Substitutions in a nanobody against an Enterococcus restriction endonuclease

Target, a restriction endonuclease from Enterococcus: MPKGIKKSDFKRFAKYYDPEVFVEAGRIIRQRAQSYDDLEYTERAEKIAELFGTFKNPDKETVLTPWRVVNLQLSKTIGGLRYFDENFENTTLNGQDSITWVDTEITKEVFKPNTKILEINSKTGLYPLYVASSLFYQKRNKLNDDRAGRFSKIDEDEIIQEVLKENIYVIAKTPMAKTITQRTLAGYKNWTTNILYVEEINQKLKSNLTETIEEIQKVLWY

Starting nanobody, numbered sequentially rather than by an antibody scheme: QVQLQESGGGSVQPGGSLTLSCAASGYTLSYFIMGWFRQAPGKENEGVAAISPDGSDTTYADSVKGRFTISRDNAKDTVYLRMNSLKPEDTAIYYCASILGIGGLIILDIYWGQGTQVTVSS

Folding the sequences together gives this model.
Amino acid sequence: MPKGIKKSDFKRFAKYYDPEVFVEAGRIIRQRAQSYDDLEYTERAEKIAELFGTFKNPDKETVLTPWRVVNLQLSKTIGGLRYFDENFENTTLNGQDSITWVDTEITKEVFKPNTKILEINSKTGLYPLYVASSLFYQKRNKLNDDRAGRFSKIDEDEIIQEVLKENIYVIAKTPMAKTITQRTLAGYKNWTTNILYVEEINQKLKSNLTETIEEIQKVLWY
Amino acid sequence: QVQLQESGGGSVQPGGSLTLSCAASGYTLSYFIMGWFRQAPGKENEGVAAISPDGSDTTYADSVKGRFTISRDNAKDTVYLRMNSLKPEDTAIYYCASILGIGGLIILDIYWGQGTQVTVSS
């Protein structure tokens, strides 16, 4: 099985245990992720989330992708910018549906301009990506209204930099997950983010939740 | 608009019992981690107890373990703190608080109630 794998077979058998195939796939994934850096942020969010889904599950036609799970959980609880149709069957990449803002009974309380969110034990940063893209969408729409449509890509980049700096906080599960989350949220841009790895975070949370959160807040604000 | 209202405070003698209630309006509590905090005169705010959104996990400060029990009724959007074997050191204003926690995501803005006084003295 590993021997005789051709380039034409790669699309079906990517992620099999051939080390040279994985090295080349990792390079291609990095190149594609970097190519998304200059996209409008809501479009980038969809593409980067789709890219990570194809990396994890080569054999899983019937298993929900991580991005579908995030959209299902968050759009039905906190609301925000949903990237799937009502039935969570199609994305904007594969269908005619637009990215849609969803309101729930708590959406207004969650998506305030000064909201601070924290993901603990982040692996890929898809949950904070959903929130960041939702906040970006709101702030860009307000800018568009305030300026009657007169704004640029530089203005959009300033909005998302502010969101990543002021609103989004992450404790990554491992040092590798810290790097992956940085690429998810900010790509290869040299933007300030609040992504940390805290050794033994699970142990600290179980022993004293309130004190641990206070210490995390102190560290994140340096 | 989210509002939390505590009730059930009062004065009791040492060894007595009280049950505090926290009722929510303007949203459904089933999405939220709920907690009780207290502040004694001249002291910092102290976490007392917390309960997960579905009620399956609870945590307590060491000073109250075995004496206090947190519970929730999501159908009534209400959280309770049953306090037994009360001591003078438990005298404080008790606050209910809510924190959104979904899929490892936490909203760091905490919603607080107005507080209810508990006084334990002979």

All structures and binding outcomes here were computed, not measured.

1. The first variant changed Ile102 to Ser and Leu105 to Arg in CDR3. Both had touched target Leu74, with Ile102 also meeting Thr77 and Leu105 meeting Ile117. The pair appeared detrimental to predicted binding, so the starting design remained the current lead. No reliable pose emerged, perhaps because polar side chains suited this greasy patch poorly.

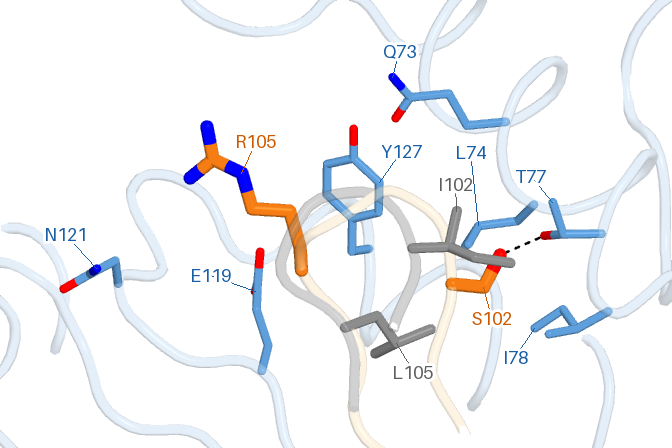
Ile102 to Ser and Leu105 to Arg near target Leu74 and Thr77, with old side chains gray, new ones orange and target residues blue. In every panel, a dashed line is a polar contact in that particular model; the description keeps to bonds found in a majority of the models.

2. In CDR3, Ile99 to Arg came with Asp109 to Glu. Ile99 had no consistent partner, while Asp109 grazed target Lys112, Thr115 and Lys116. The pair was predicted to enhance affinity and was carried forward. Binder Glu109 formed a salt bridge with target Lys112, plausibly through its longer reach. Arg99 hydrogen-bonded to the backbone of target Val219 and lay against Trp221. The pose also shifted, adding contacts with target Trp221 and Tyr222, so neither substitution earned sole credit.

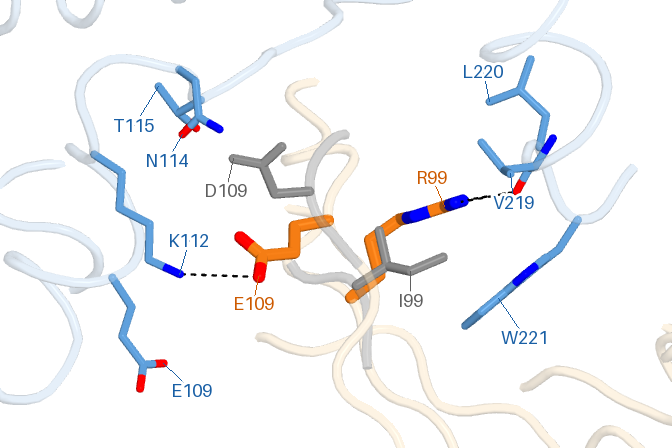
Ile99 to Arg and Asp109 to Glu with target Lys112, Val219 and Trp221.

3. Next in CDR3 came Gly103 to Phe and Ile110 to Leu. Gly103 had skimmed target Gln73 and Tyr127, and Ile110 rested on target Trp221. The computed verdict was an improved binder, which became the current lead. Leu110 kept the tryptophan contact, while Phe103 settled against Gln73 and Tyr127. The ring may have covered surface that glycine left bare, though it was not introduced alone.

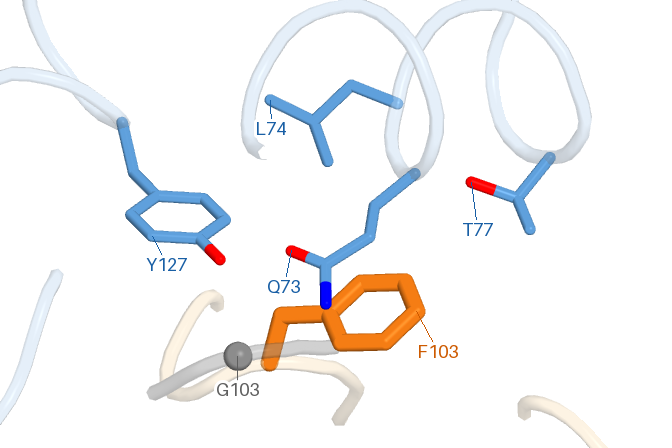
Gly103 to Phe beside target Gln73 and Tyr127.

4. Ile102 to Val and Phe103 to Leu altered a light contact with target Thr77 and the ring on target Gln73 and Tyr127. Against the current lead, the variant tied on predicted affinity and was set aside. Val102 engaged target Thr77 and Ile78, while Leu103 kept only Gln73, so gains and losses may have cancelled.

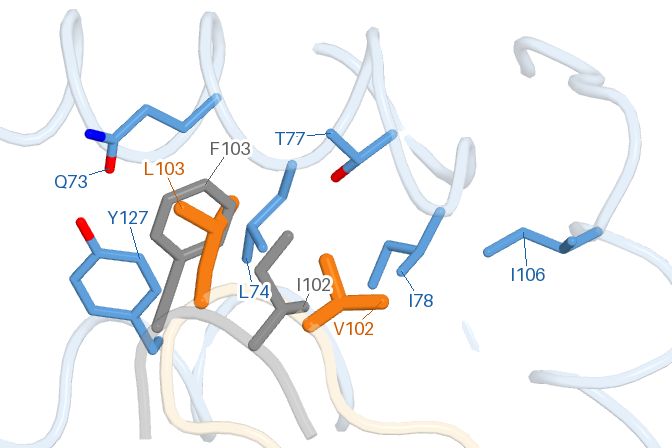
Ile102 to Val and Phe103 to Leu near target Gln73, Thr77 and Tyr127.

5. Thr28 to Ser in CDR1 accompanied Gly104 to Ser in CDR3. Thr28 had brushed target Glu105, and Gly104 shared a backbone hydrogen bond with target Ile120. The pair seemed to leave predicted affinity where it was and was not kept. Ser104 retained that bond and added one to target Glu119, which perhaps only repaid the cost of displacing water.

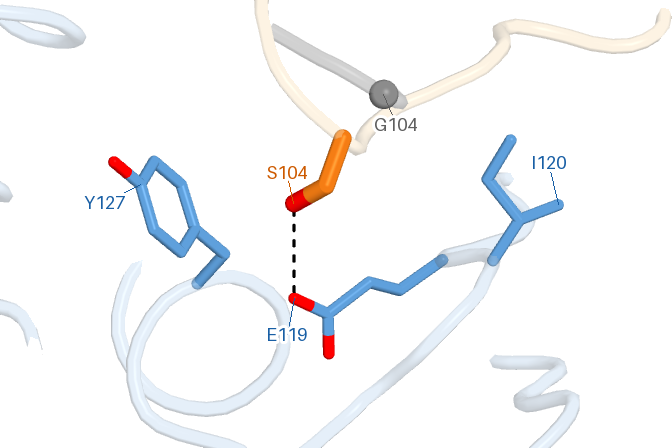
Gly104 to Ser beside target Glu119 and Ile120.

6. Tyr31 to Phe changed a CDR1 ring lying on target Thr77, and Gly101 to Lys changed an unengaged CDR3 position. They appeared inconsequential for modelled binding and were dropped. Phe31 still met Thr77 and Lys101 found no lasting partner, suggesting that neither the hydroxyl nor the new charge mattered much.

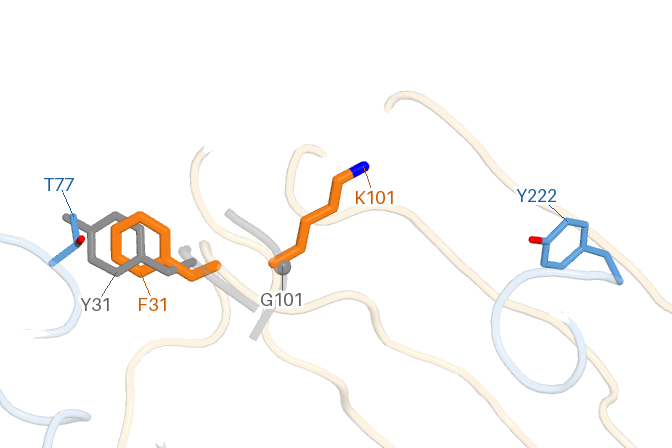
Tyr31 to Phe and Gly101 to Lys with target Thr77 and Tyr222.

7. Ala50 to Arg in CDR2 was paired with Leu108 to Tyr in CDR3. Ala50 had touched target Trp221, and Leu108 target Lys116 and Leu118. The pair was predicted to reduce affinity, so the current lead stood. Arg50 still met Trp221, and Tyr108 kept the backbone bond to Lys116 but traded Leu118 for target Val219. Either larger side chain may have fitted less comfortably.

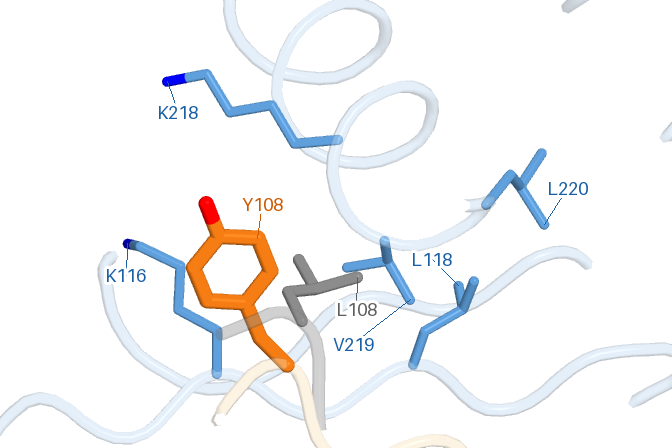
Leu108 to Tyr among target Lys116, Leu118 and Val219.

8. Leu100 to Ile and Ile107 to Val followed in CDR3. Leu100 had only grazed target Ile78, Ile106 and Val110, while Ile107 sat on target Val110 and Ile117. The prediction was an improved binder, and both were kept. Ile100 rested firmly on target Ile106 and Val110, and Val107 held the same partners as before. Binder Tyr111 also gained a hydrogen bond to target Glu109. Better shape matching seemed a likely reason, since both positions stayed aliphatic.

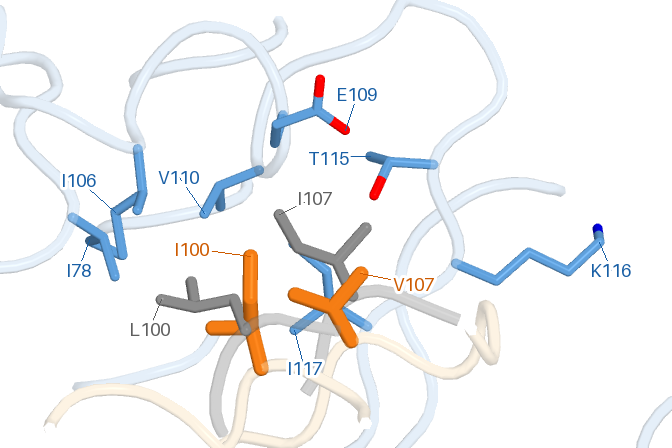
Leu100 to Ile and Ile107 to Val near target Ile106, Val110 and Ile117.

9. Thr28 to Arg and Tyr111 to Glu replaced residues hydrogen-bonded to target Glu105 and Glu109 respectively, Thr28 through its backbone. The variant drew level with the current lead on computed affinity and was not adopted. Arg28 hardly reached Glu105, and Glu111 sat near the like-charged target Glu109. New contacts from binder Tyr31 and Arg99 may have compensated.

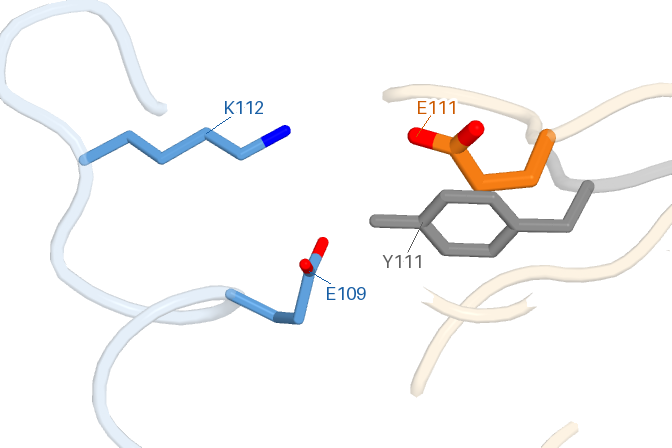
Tyr111 to Glu with target Glu109 and Lys112.

10. Tyr27 to Ser and Tyr31 to Ser removed two CDR1 rings. The former had contacted target Glu105, Ile106 and Glu109, the latter target Thr77 and Ile106. Expected affinity seemed unchanged, and the tyrosines stayed. Ser27 hydrogen-bonded to Glu105, Ser31 made little contact and binder Phe32 met target Ile106, suggesting that these rings were dispensable.

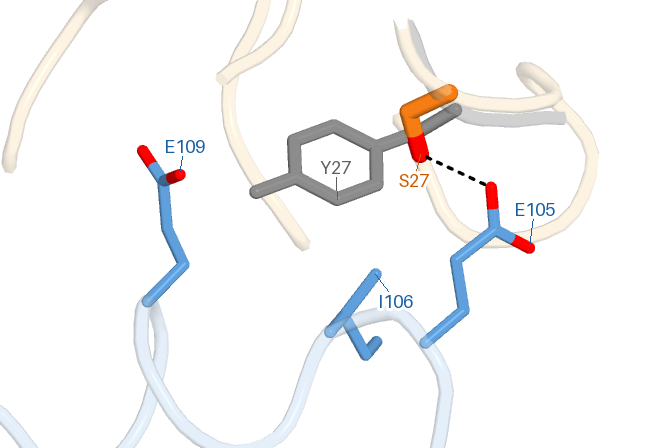
Tyr27 to Ser beside target Glu105, Ile106 and Glu109.

11. Gly104 to Phe and Val107 to Gln altered the backbone partner of target Ile120 and the side chain on target Val110 and Ile117. They appeared severely detrimental to predicted binding and were discarded. The nanobody could not be placed reliably. The ring may have crowded the backbone pairing, or the amide may have been costly to bury on a hydrophobic patch.

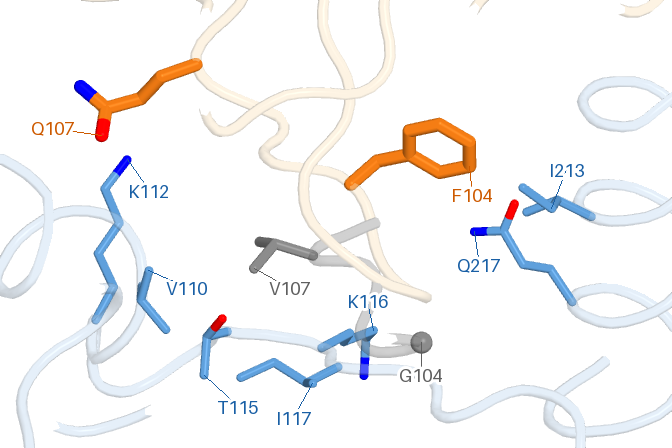
Gly104 to Phe and Val107 to Gln, laid onto the earlier pose, with target Val110, Ile117 and Ile213.

12. Met34 to Ser in CDR1 joined Ile102 to Val. Met34 had no regular target contact, and Ile102 lay on target Thr77. The pair was predicted to enhance affinity and gave a new current lead. Ser34 remained unengaged, and Val102 only brushed target Thr77 and Ile78. These contacts did not explain the gain.

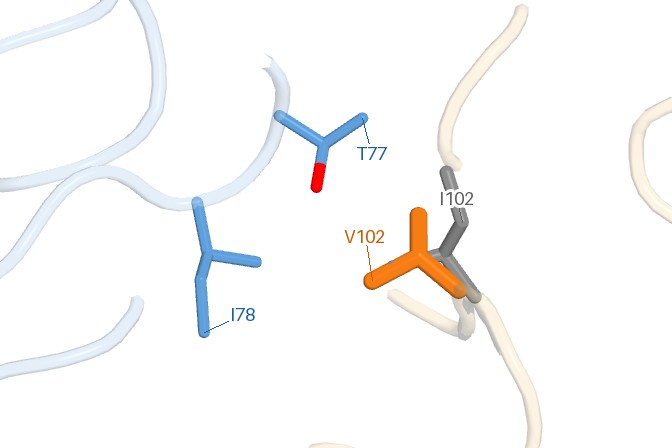
Ile102 to Val beside target Thr77 and Ile78.

13. Tyr27 to Phe came with Leu108 to Val. Tyr27 had touched target Glu105 and hydrogen-bonded to target Glu109, while Leu108 lay on target Lys116 and Leu118. The modelled verdict was an equivalent binder, so neither was kept. Phe27 lost the hydrogen bond but met target Ile106. Val108 retained the backbone bond to Lys116 and exchanged Leu118 for target Thr212 and Ile216, apparently an even trade overall.

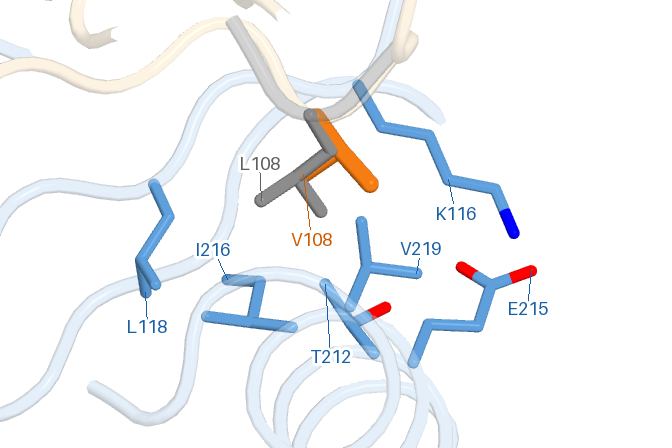
Leu108 to Val among target Lys116, Leu118, Thr212 and Ile216.

14. Binder Ile106 to Pro was combined with Tyr111 to Phe. Ile106 had paired its backbone with target Leu118 and leaned on target Ile120, while Tyr111 hydrogen-bonded to target Glu109. The variant lost heavily to the current lead on predicted affinity, with no dependable pose. Proline lacks a backbone NH and probably disrupted the strand pairing, although the missing tyrosine hydroxyl could have contributed.

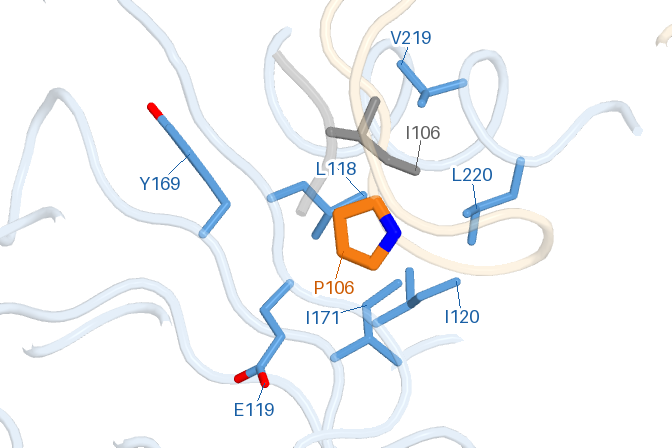
Ile106 to Pro, laid onto the earlier pose, near target Leu118 and Ile120.

15. Thr28 to Ser returned alongside Gly101 to Gln. Thr28 had skimmed target Glu105, and Gly101 had no stable partner. Computed affinity seemed to stay put, as did the current lead. Ser28 still only skimmed Glu105 and Gln101 stayed free, consistent with both positions being peripheral.

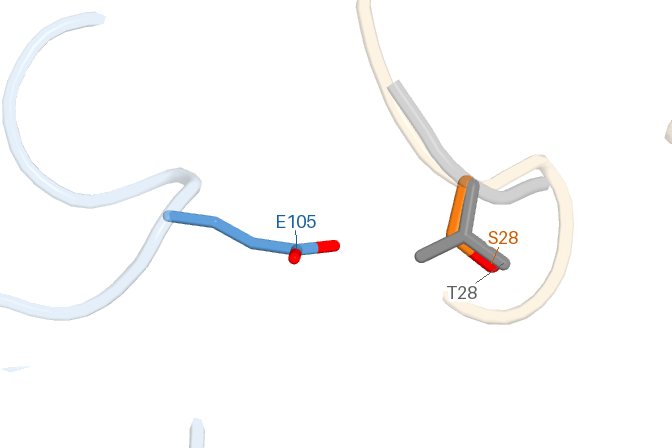
Thr28 to Ser beside target Glu105.

16. Ala50 to Leu accompanied Leu105 to Tyr. Ala50 had rested on target Trp221, and Leu105 nestled among target Leu74, Ile117, Glu119 and Tyr127. The pair appeared highly detrimental to modelled binding and was rejected. The pose shifted, Leu50 met target Leu209 instead, Tyr105 lacked the Tyr127 contact, and binder Val107 lost Ile117. Extra bulk at either position could have displaced the nanobody.

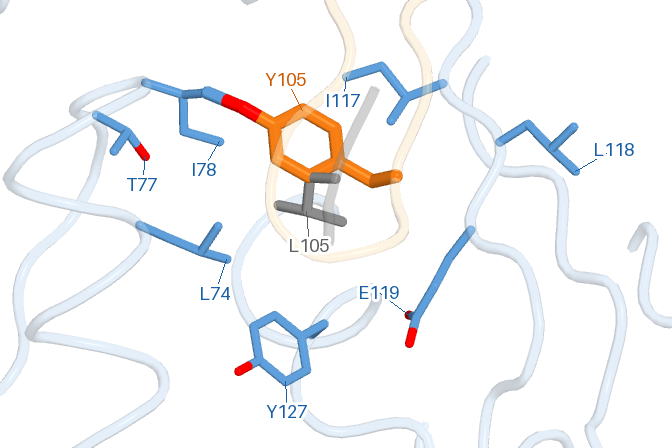
Leu105 to Tyr among target Leu74, Ile117, Glu119 and Tyr127.

17. Leu105 to Tyr was also tried with Tyr111 to Trp, changing that same nestled leucine and the hydrogen-bond partner of target Glu109. The pair was predicted to reduce affinity sharply and was not kept. In a different pose, Tyr105 lay among target Lys116, Leu118, Tyr169, Gln217 and Trp221, and Trp111 met target Leu205 and Leu209. Two large losses sharing Tyr105 suggested a site too tight for it, though it was never tested alone.

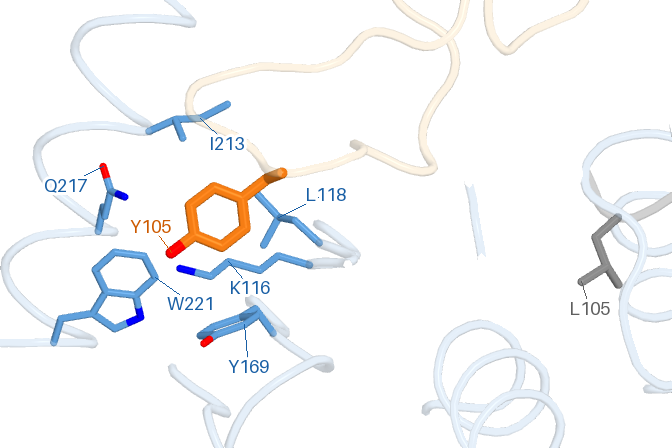
Leu105 to Tyr, with the old binder laid onto the new pose, near target Leu118, Tyr169 and Trp221.

The best design was variant 12, predicted to bind far better than the start and with a confidently modelled interface: QVQLQESGGGSVQPGGSLTLSCAASGYTLSYFISGWFRQAPGKENEGVAAISPDGSDTTYADSVKGRFTISRDNAKDTVYLRMNSLKPEDTAIYYCASRIGVFGLIVLELYWGQGTQVTVSS

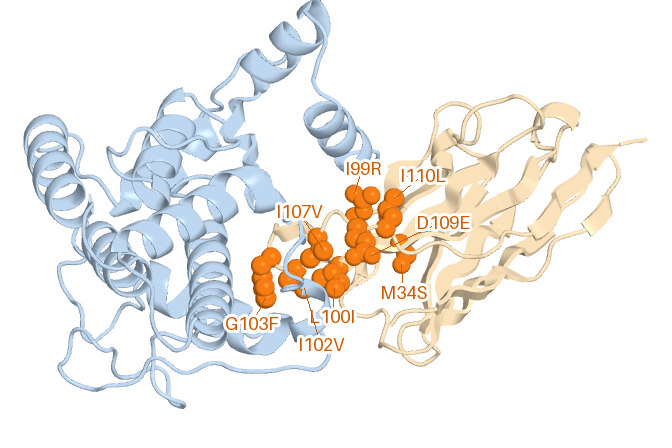
The final complex, with the target pale blue, the binder pale orange and side chains that differ from the start as orange spheres.

The predictions favored a CDR3 running along the target's strand, with the backbones of binder Gly104, Ile106 and Leu108 bonded to target Ile120, Leu118 and Lys116. Around that pairing they favored modest aliphatic side chains: Leu105 against target Leu74 and Ile117, and Ile100 and Val107 against target Val110. Improved variants also placed a ring at binder position 103 beside target Tyr127, a glutamate at 109 facing target Lys112, and an arginine at 99, although each arrived with a second substitution. Binder positions 27, 28, 31 and 101 tolerated the changes tried. Judging from paired substitutions, the things to avoid were proline at 106, polar or charged replacements at 105 and 107, and bulky ones at 50, 104, 105 and 108.